Nanobody variants against a bacterial DUF1858 domain-containing protein

Target sequence: MRERITLDINLKELLEKYPETKEILWDYGLGKLEEEDLLDIVADKLTLKGFFRLMELDEEDQGKLWMEIQNLIRELEDSSWKEKN

Starting nanobody binder, numbered sequentially along the chain: DVQLVESGGGLVHPGGSLRLSCAASGRTVSRDNMGWFRQAPGKDREFVAAILQFVGYTYYADSVQGRFTISRDNDKNSVYLQMNSLKPEDTAVYYCAANHLLRRIDRPESIDYWGRGTQVTVSS

Co-folded model of the target and the binder:
Amino acid sequence: MRERITLDINLKELLEKYPETKEILWDYGLGKLEEEDLLDIVADKLTLKGFFRLMELDEEDQGKLWMEIQNLIRELEDSSWKEKN
Amino acid sequence: DVQLVESGGGLVHPGGSLRLSCAASGRTVSRDNMGWFRQAPGKDREFVAAILQFVGYTYYADSVQGRFTISRDNDKNSVYLQMNSLKPEDTAVYYCAANHLLRRIDRPESIDYWGRGTQVTVSS
């Protein structure tokens, strides 16, 4: 299955298209932005890579989160196809 | 430690303009958010304007929206407040403020560093 997103995806777009990614990112800084009432202000101004850089995540965490996000999106698209058919 | 030094205050007639400056010195504040607060006699210190550094986003208190503009010069480690269409109710001591990343800058309790303040007086 071809990859549908890149690390340059807008964070607001990612969260709107795939709300389930909010849970994946929550403990890696997204929850803090939400708790500070900053998420709505900044999400439109960050890429996913920009979010990783903002949170100063190491390469191991970035890789895990990126893979988890890609796997989630792949599974959601497969489920959507199955529901139509 | 970060030191914040304001300048540019003064006396101005209603409808006039002033530009405040705030120079940050000491350690680098390149990731810190910066903003402006003000305090009129007998009142609490209130939020005026802010820049969220990591996204370059600016926002304002409703009372100054459309009249004041905040900007930042990263090379000079300075923030500015252009104040247009000044009114007597804008009379106050204006304070530069900074805090660390991932915190609201529009709440006094979230501020890590305060400047000494500069007086702005709008009067006939």
């Amino acid at each position: 299955m071809r990859e549908r997103i890149t690390l340059d995806i807008n964070l607001k777009e990612l969260l709107e298209k795939y709300p389930e990614t909010k849970e994946i990112l929550w403990d890696y800084g997204l929850g803090k932005l939400e708790e500070e009432d900053l998420l709505d202000i900044v999400a439109d101004k960050l890429t996913l890579k920009g979010f990783f850089r903002l949170m100063e995540l190491d390469e191991e965490d970035q890789g895990k989160l990126w893979m988890e996000i890609q796997n989630l999106i792949r599974e959601l698209e497969d489920s959507s196809w199955k529901e139509k058919n | 430690d970060v030191q914040l030094v304001e300048s540019g205050g003064g006396l101005v007639h209603p409808g006039g303009s002033l530009r405040l400056s705030c120079a940050a010195s000491g350690r680098t504040v390149s990731r810190d958010n910066m903003g402006w607060f003000r305090q009129a006699p007998g009142k609490d210190r209130e939020f005026v304007a802010a820049i969220l550094q990591f996204v370059g986003y600016t926002y304002y208190a409703d009372s100054v929206q459309g009249r004041f503009t905040i900007s930042r010069d990263n090379d000079k480690n300075s923030v500015y407040l252009q104040m247009n269409s000044l009114k007597p109710e804008d009379t106050a001591v204006y304070y530069c403020a900074a805090n660390h990343l991932l915190r609201r800058i529009d709440r006094p309790e979230s501020i890590d560093y305060w400047g000494r303040g500069t007086q702005v007086t709008v009067s006939s």

All structures and binding effects here are model predictions, and experiments might show something different.

Taken alone, the Leu102→Pro variant was predicted to bind about as tightly as the starting design. In the binder's CDR3, leucine had rested against target Lys32, Leu54 and Met55. Proline kept Lys32 and traded the other two for Leu33, while the backbone of binder Arg104 gained a hydrogen bond to target Glu36. Gains and losses may have balanced, and the starting design was kept.

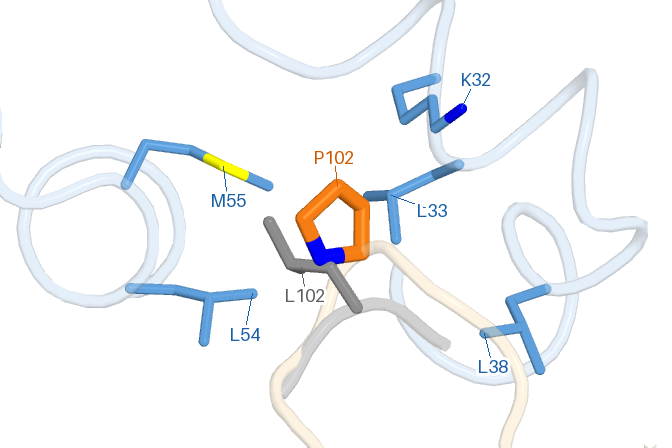
Binder Leu102→Pro, with the old side chain in gray, the new one in orange, and target Lys32, Leu33, Leu38, Leu54 and Met55 in blue. Throughout, dashed lines are the polar contacts of just the one model drawn; the text counts only contacts that most of the models share.

With Arg107→Tyr in CDR3, the complex was expected to form less readily. The arginine had made a salt bridge with target Asp37, which a neutral tyrosine cannot replace. The variant had no reliable binding pose, possibly because that charge pair was gone.

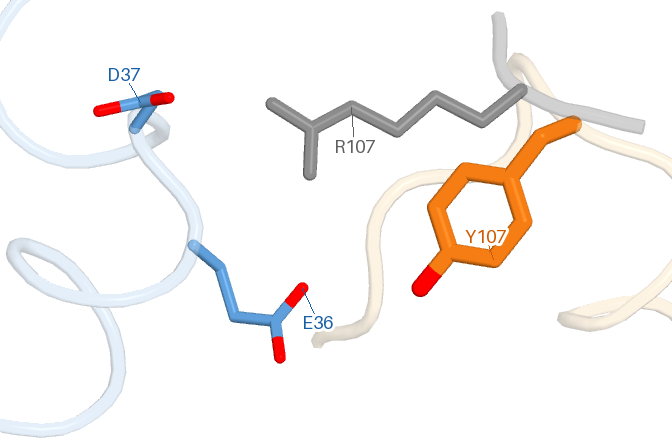
Binder Arg107→Tyr beside target Glu36 and Asp37.

Set against the starting design, the Phe54→Arg variant showed inferior predicted binding. This CDR2 phenylalanine had lain against the target's Leu54, a pairing that shelters two nonpolar side chains from water. A charged arginine probably suited that surface poorly, and the variant could not be placed with confidence.

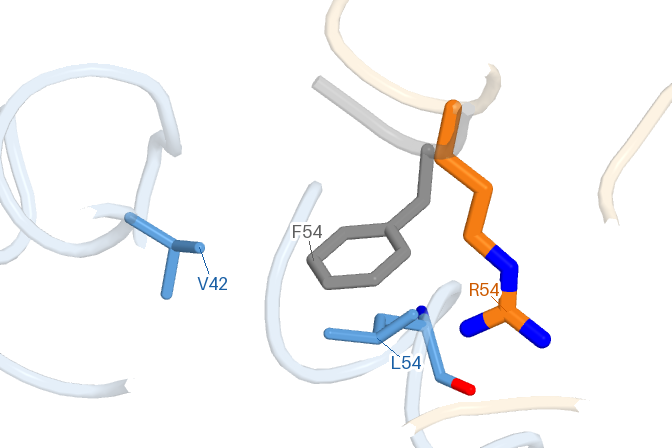
Binder Phe54→Arg, laid onto the earlier pose, with target Val42 and Leu54.

Predicted affinity for the Arg103→Gln variant stayed about the same. Both side chains at this CDR3 position only grazed target Glu36 and Leu38, suggesting that the charge mattered little. Binder Leu102 gained contact with target Leu33, and target Glu36 gained a hydrogen bond from the backbone of binder Arg104 and a salt bridge with binder Arg107. These brought no clear benefit, and the mutation was not retained.

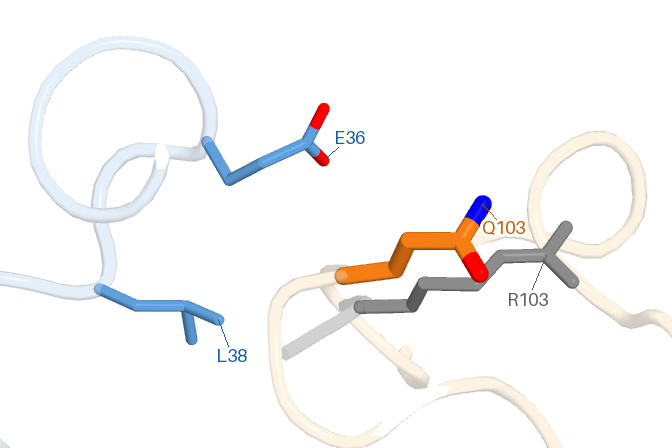
Binder Arg103→Gln near target Glu36 and Leu38.

On its own, Arg104→Tyr gave a binder predicted to hold the target less tightly. The CDR3 arginine had lain along target Glu36 and Leu38, in an acidic stretch. Tyrosine has neither its positive charge nor its flexibility, which may explain why no dependable pose emerged.

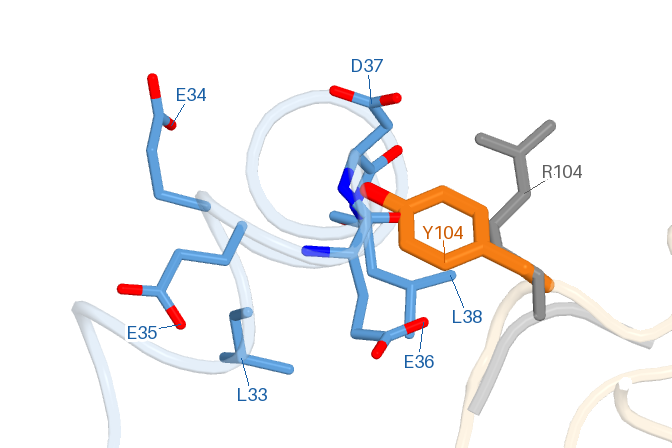
Binder Arg104→Tyr, laid onto the earlier pose, with the target stretch from Leu33 to Leu38.

When the binder carried Leu102→Lys, the modelled complex formed less readily. Leucine's contacts with target Lys32, Leu54 and Met55 gave way to an uncertain placement. The mutation probably put a positive charge on a largely nonpolar patch, close to the target's own lysine.

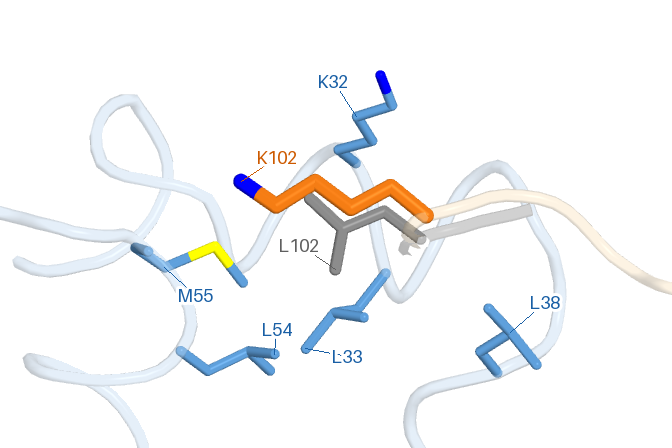
Binder Leu102→Lys, laid onto the earlier pose, with target Lys32, Leu33, Leu38, Leu54 and Met55.

The Leu102→Tyr variant was compared with the starting design, and its computed binding was inferior. No trustworthy pose was found. A broad ring with a polar hydroxyl may have fitted poorly where leucine had nestled among target Lys32, Leu54 and Met55.

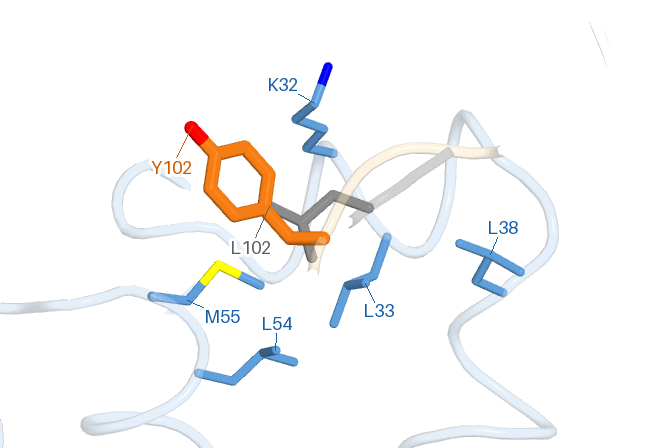
Binder Leu102→Tyr among target Lys32, Leu33, Leu38, Leu54 and Met55.

Predicted affinity went down for Tyr57→Ser. The CDR2 tyrosine had covered Ile41 and Lys45 on a target helix, where a ring can meet both a nonpolar side chain and the carbon stem of a lysine. Serine was probably too small to do the same, and the binder's position became uncertain.

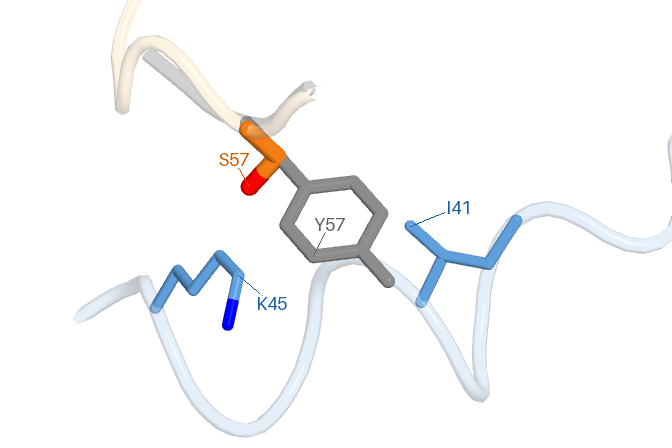
Binder Tyr57→Ser, laid onto the earlier pose, with target Ile41 and Lys45.

By itself, Leu102→Phe was predicted to loosen binding. Phenylalanine is nonpolar like leucine, yet it gave no convincing pose to replace the one against target Lys32, Leu54 and Met55. Together with the tyrosine result, this suggested that the ring's size or shape was a problem even without a hydroxyl.

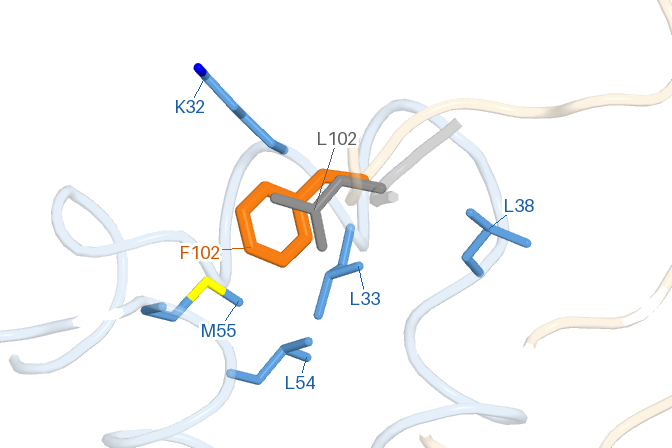
Binder Leu102→Phe among target Lys32, Leu33, Leu38, Leu54 and Met55.

After Arg31→Thr, the complex was expected to form less readily. This CDR1 arginine had hydrogen-bonded to the backbone of target Leu54 and leaned against target Glu56, forming a salt bridge with it. Short, neutral threonine was unlikely to reproduce these interactions, and its pose remained unresolved.

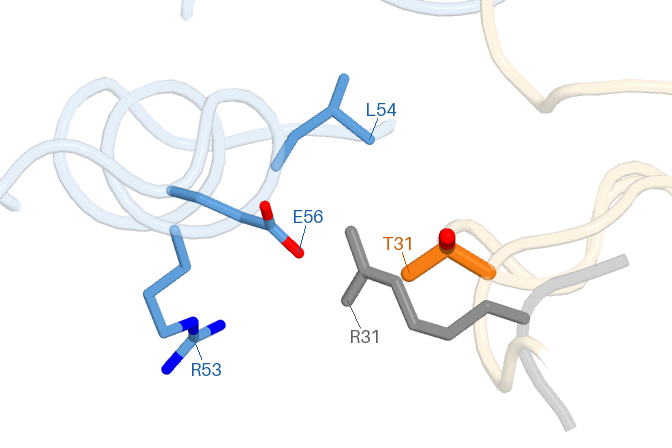
Binder Arg31→Thr near target Arg53, Leu54 and Glu56.

Against the starting design, predicted binding of the Arg31→Tyr variant was inferior. Tyrosine offered more reach than threonine and could donate a hydrogen bond, but it too yielded no reliable pose. Target Glu56 and the Leu54 backbone therefore seemed to favor arginine's charged, hydrogen-bonding tip over bulk alone.

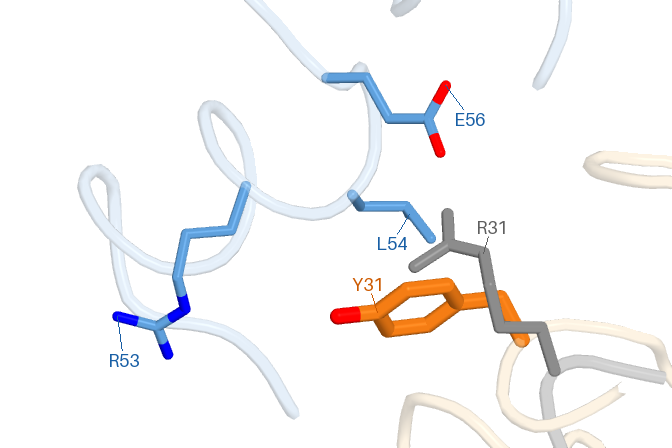
Binder Arg31→Tyr near target Arg53, Leu54 and Glu56.

Predicted affinity for the Asp112→Glu variant went up. The mutation lengthened a CDR3 side chain by one carbon and kept its negative charge. Neither residue touched the target consistently, so the contacts did not explain the gain. This variant became the best design so far, and Glu112 was carried forward.

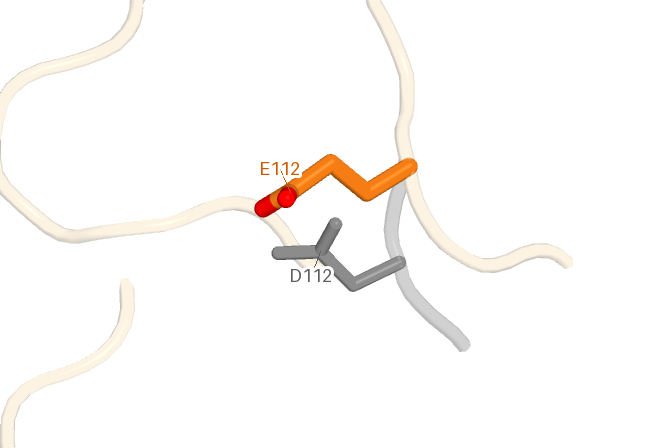
Binder Asp112→Glu, with no target residue close enough to be drawn.

The Arg104→Asn variant was predicted to bind far less tightly than the best design so far. In that design, the arginine touched target Glu36, Asp37 and Leu38 and hydrogen-bonded to the Asp37 backbone. With asparagine the binder could not be positioned reliably. As with tyrosine, the loss of a long, positive side chain beside acidic residues was a plausible cause.

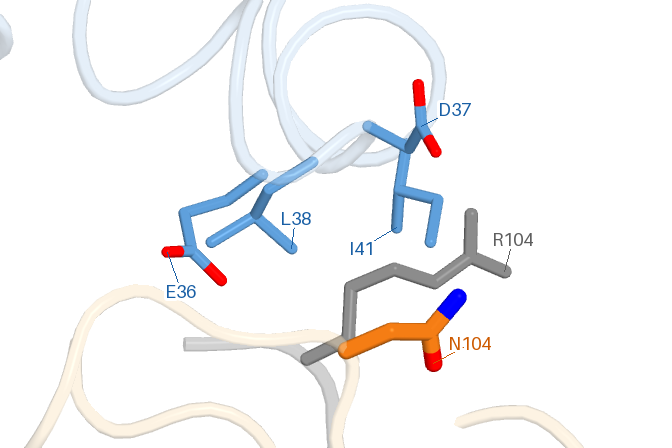
Binder Arg104→Asn, laid onto the earlier pose, with target Glu36, Asp37, Leu38 and Ile41.

With Tyr59→Ser, the complex was expected to form more readily. The CDR2 tyrosine had only brushed target Ile41, and serine made no lasting contact. Binder Arg104 gained a salt bridge with target Asp37 and a hydrogen bond from its own backbone to target Glu36, while losing its close fit against Asp37 and its bond to that residue's backbone. Binder Tyr57 also lost contact with target Lys45. Removing the ring may have let the interface settle into better polar pairings. Ser59 joined Glu112 in the best design so far.

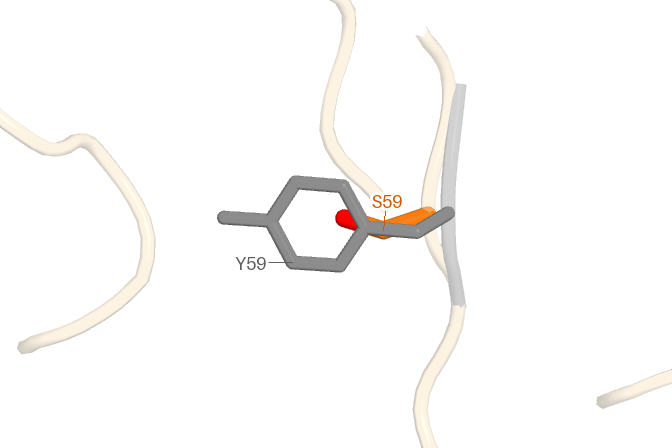
Binder Tyr59→Ser, with the old binder laid onto the new pose and no target residue close enough to be drawn.

Set against the best design so far, the Leu102→Ile variant had far inferior predicted binding. Leucine had touched target Lys32, Leu33 and Met55, and isoleucine kept all three and added Leu54, so the contacts did not account for the drop. Isoleucine branches closer to the backbone, which might have strained the loop.

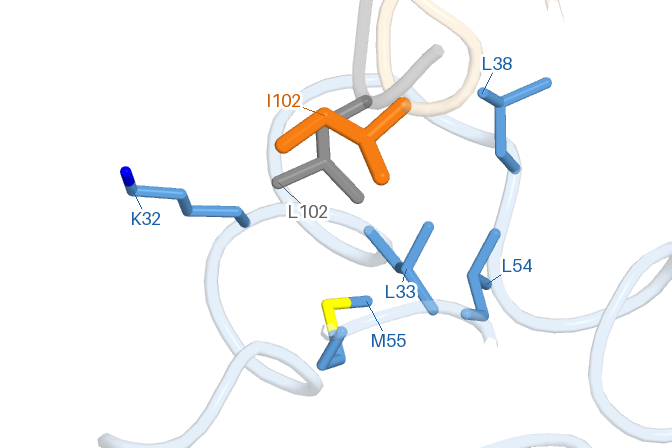
Binder Leu102→Ile among target Lys32, Leu33, Leu38, Leu54 and Met55.

Predicted affinity rose sharply for Leu101→Pro. Proline preserved this CDR3 position's contact with target Leu54. Elsewhere, binder Leu102 reached target Leu54, binder Leu52 met target Ile41, and binder Arg104 again lay close against target Asp37. Because its ring restricts the backbone, proline may have held the loop in a shape suited to the target. Pro101 was carried forward with Ser59 and Glu112.

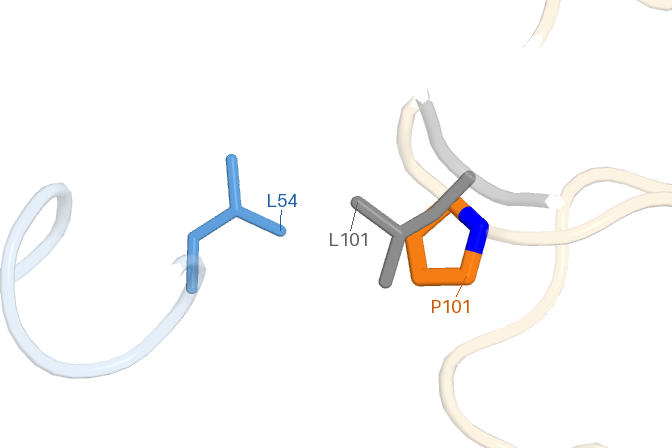
Binder Leu101→Pro against target Leu54.

As a single further mutation, Leu52→Met was predicted to bind less tightly than the best design so far. The CDR2 leucine had touched target Ile41, whereas methionine met target Leu38. Binder Arg104 gained contact with Leu38 and a hydrogen bond to the target's Asp37 backbone, but binder Leu102 lost target Leu33. The longer, more flexible side chain may have disturbed the nonpolar fit by more than the new contacts repaid.

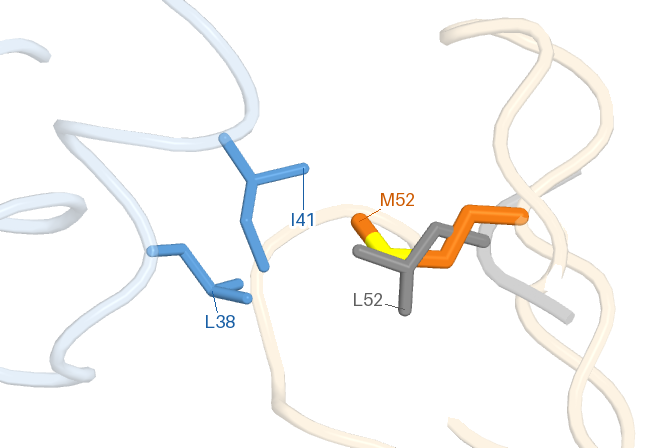
Binder Leu52→Met with target Leu38 and Ile41.

When Leu102→Pro was made in the best design so far, the complex was expected to form far less readily. Leucine had been touching target Lys32, Leu33, Leu54 and Met55, and proline left no credible pose. The same mutation had been roughly neutral in the starting design. It now followed Pro101, and consecutive prolines may have overconstrained the loop, although the two backgrounds also differed at binder positions 59 and 112.

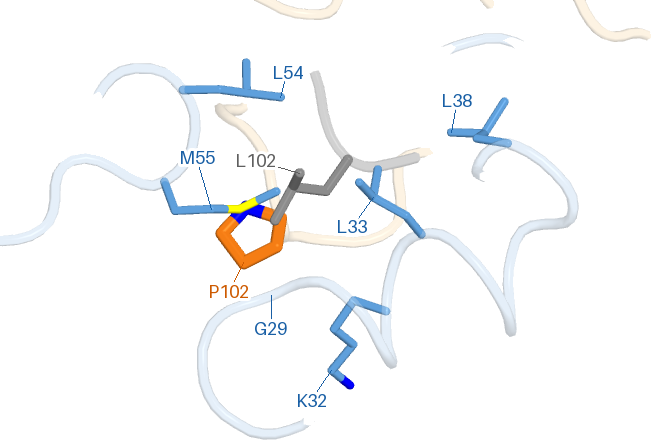
Binder Leu102→Pro with target Gly29, Lys32, Leu33, Leu38, Leu54 and Met55.

The best design overall carried Tyr59→Ser + Leu101→Pro + Asp112→Glu. It was predicted to bind far better than the starting design, and its interface was modelled with confidence.

Final sequence: DVQLVESGGGLVHPGGSLRLSCAASGRTVSRDNMGWFRQAPGKDREFVAAILQFVGYTSYADSVQGRFTISRDNDKNSVYLQMNSLKPEDTAVYYCAANHPLRRIDRPESIEYWGRGTQVTVSS

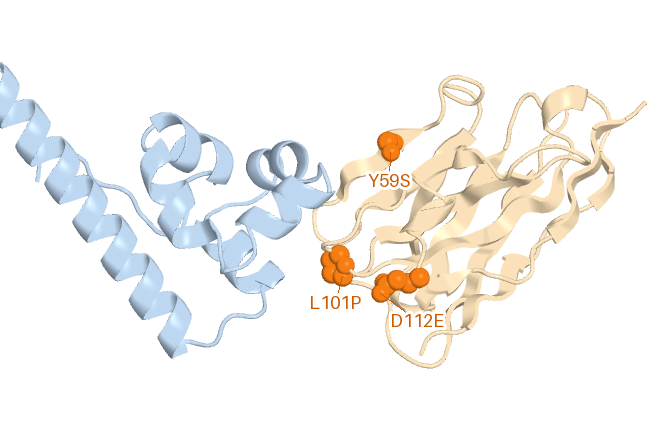
The whole final complex, with the target in pale blue, the binder in pale orange, and the side chains that differ from the start as orange spheres.

For this target, the predictions favored a closely fitted nonpolar center. Binder Leu102 sat against target Lys32, Leu33, Leu54 and Met55, with binder Pro101 also touching Leu54. In CDR2, Phe54 covered target Leu46, Arg53 and Leu54, while Leu52 and Tyr57 met target Ile41. Binder Val55, which was never varied, rested on target Val42, Lys45 and Leu46.

Around that center, the predictions favored arginines facing the target's acidic residues. Binder Arg31 paired with target Glu56 and bonded to the Leu54 backbone, and binder Arg104 paired with target Asp37 while its backbone bonded to Glu36. Binder Arg107 also appeared worth keeping, although its initial salt bridge was not among the final contacts. Serine at binder position 59 and glutamate at 112 were favored without steady target contact.

The predictions argued against neutral replacements for those three arginines, a positive charge at binder position 54 or 102, a small side chain at 57, and methionine at 52. Shape mattered especially at 102, where they favored leucine over aromatic rings, over isoleucine and, in the design carrying Pro101, over proline.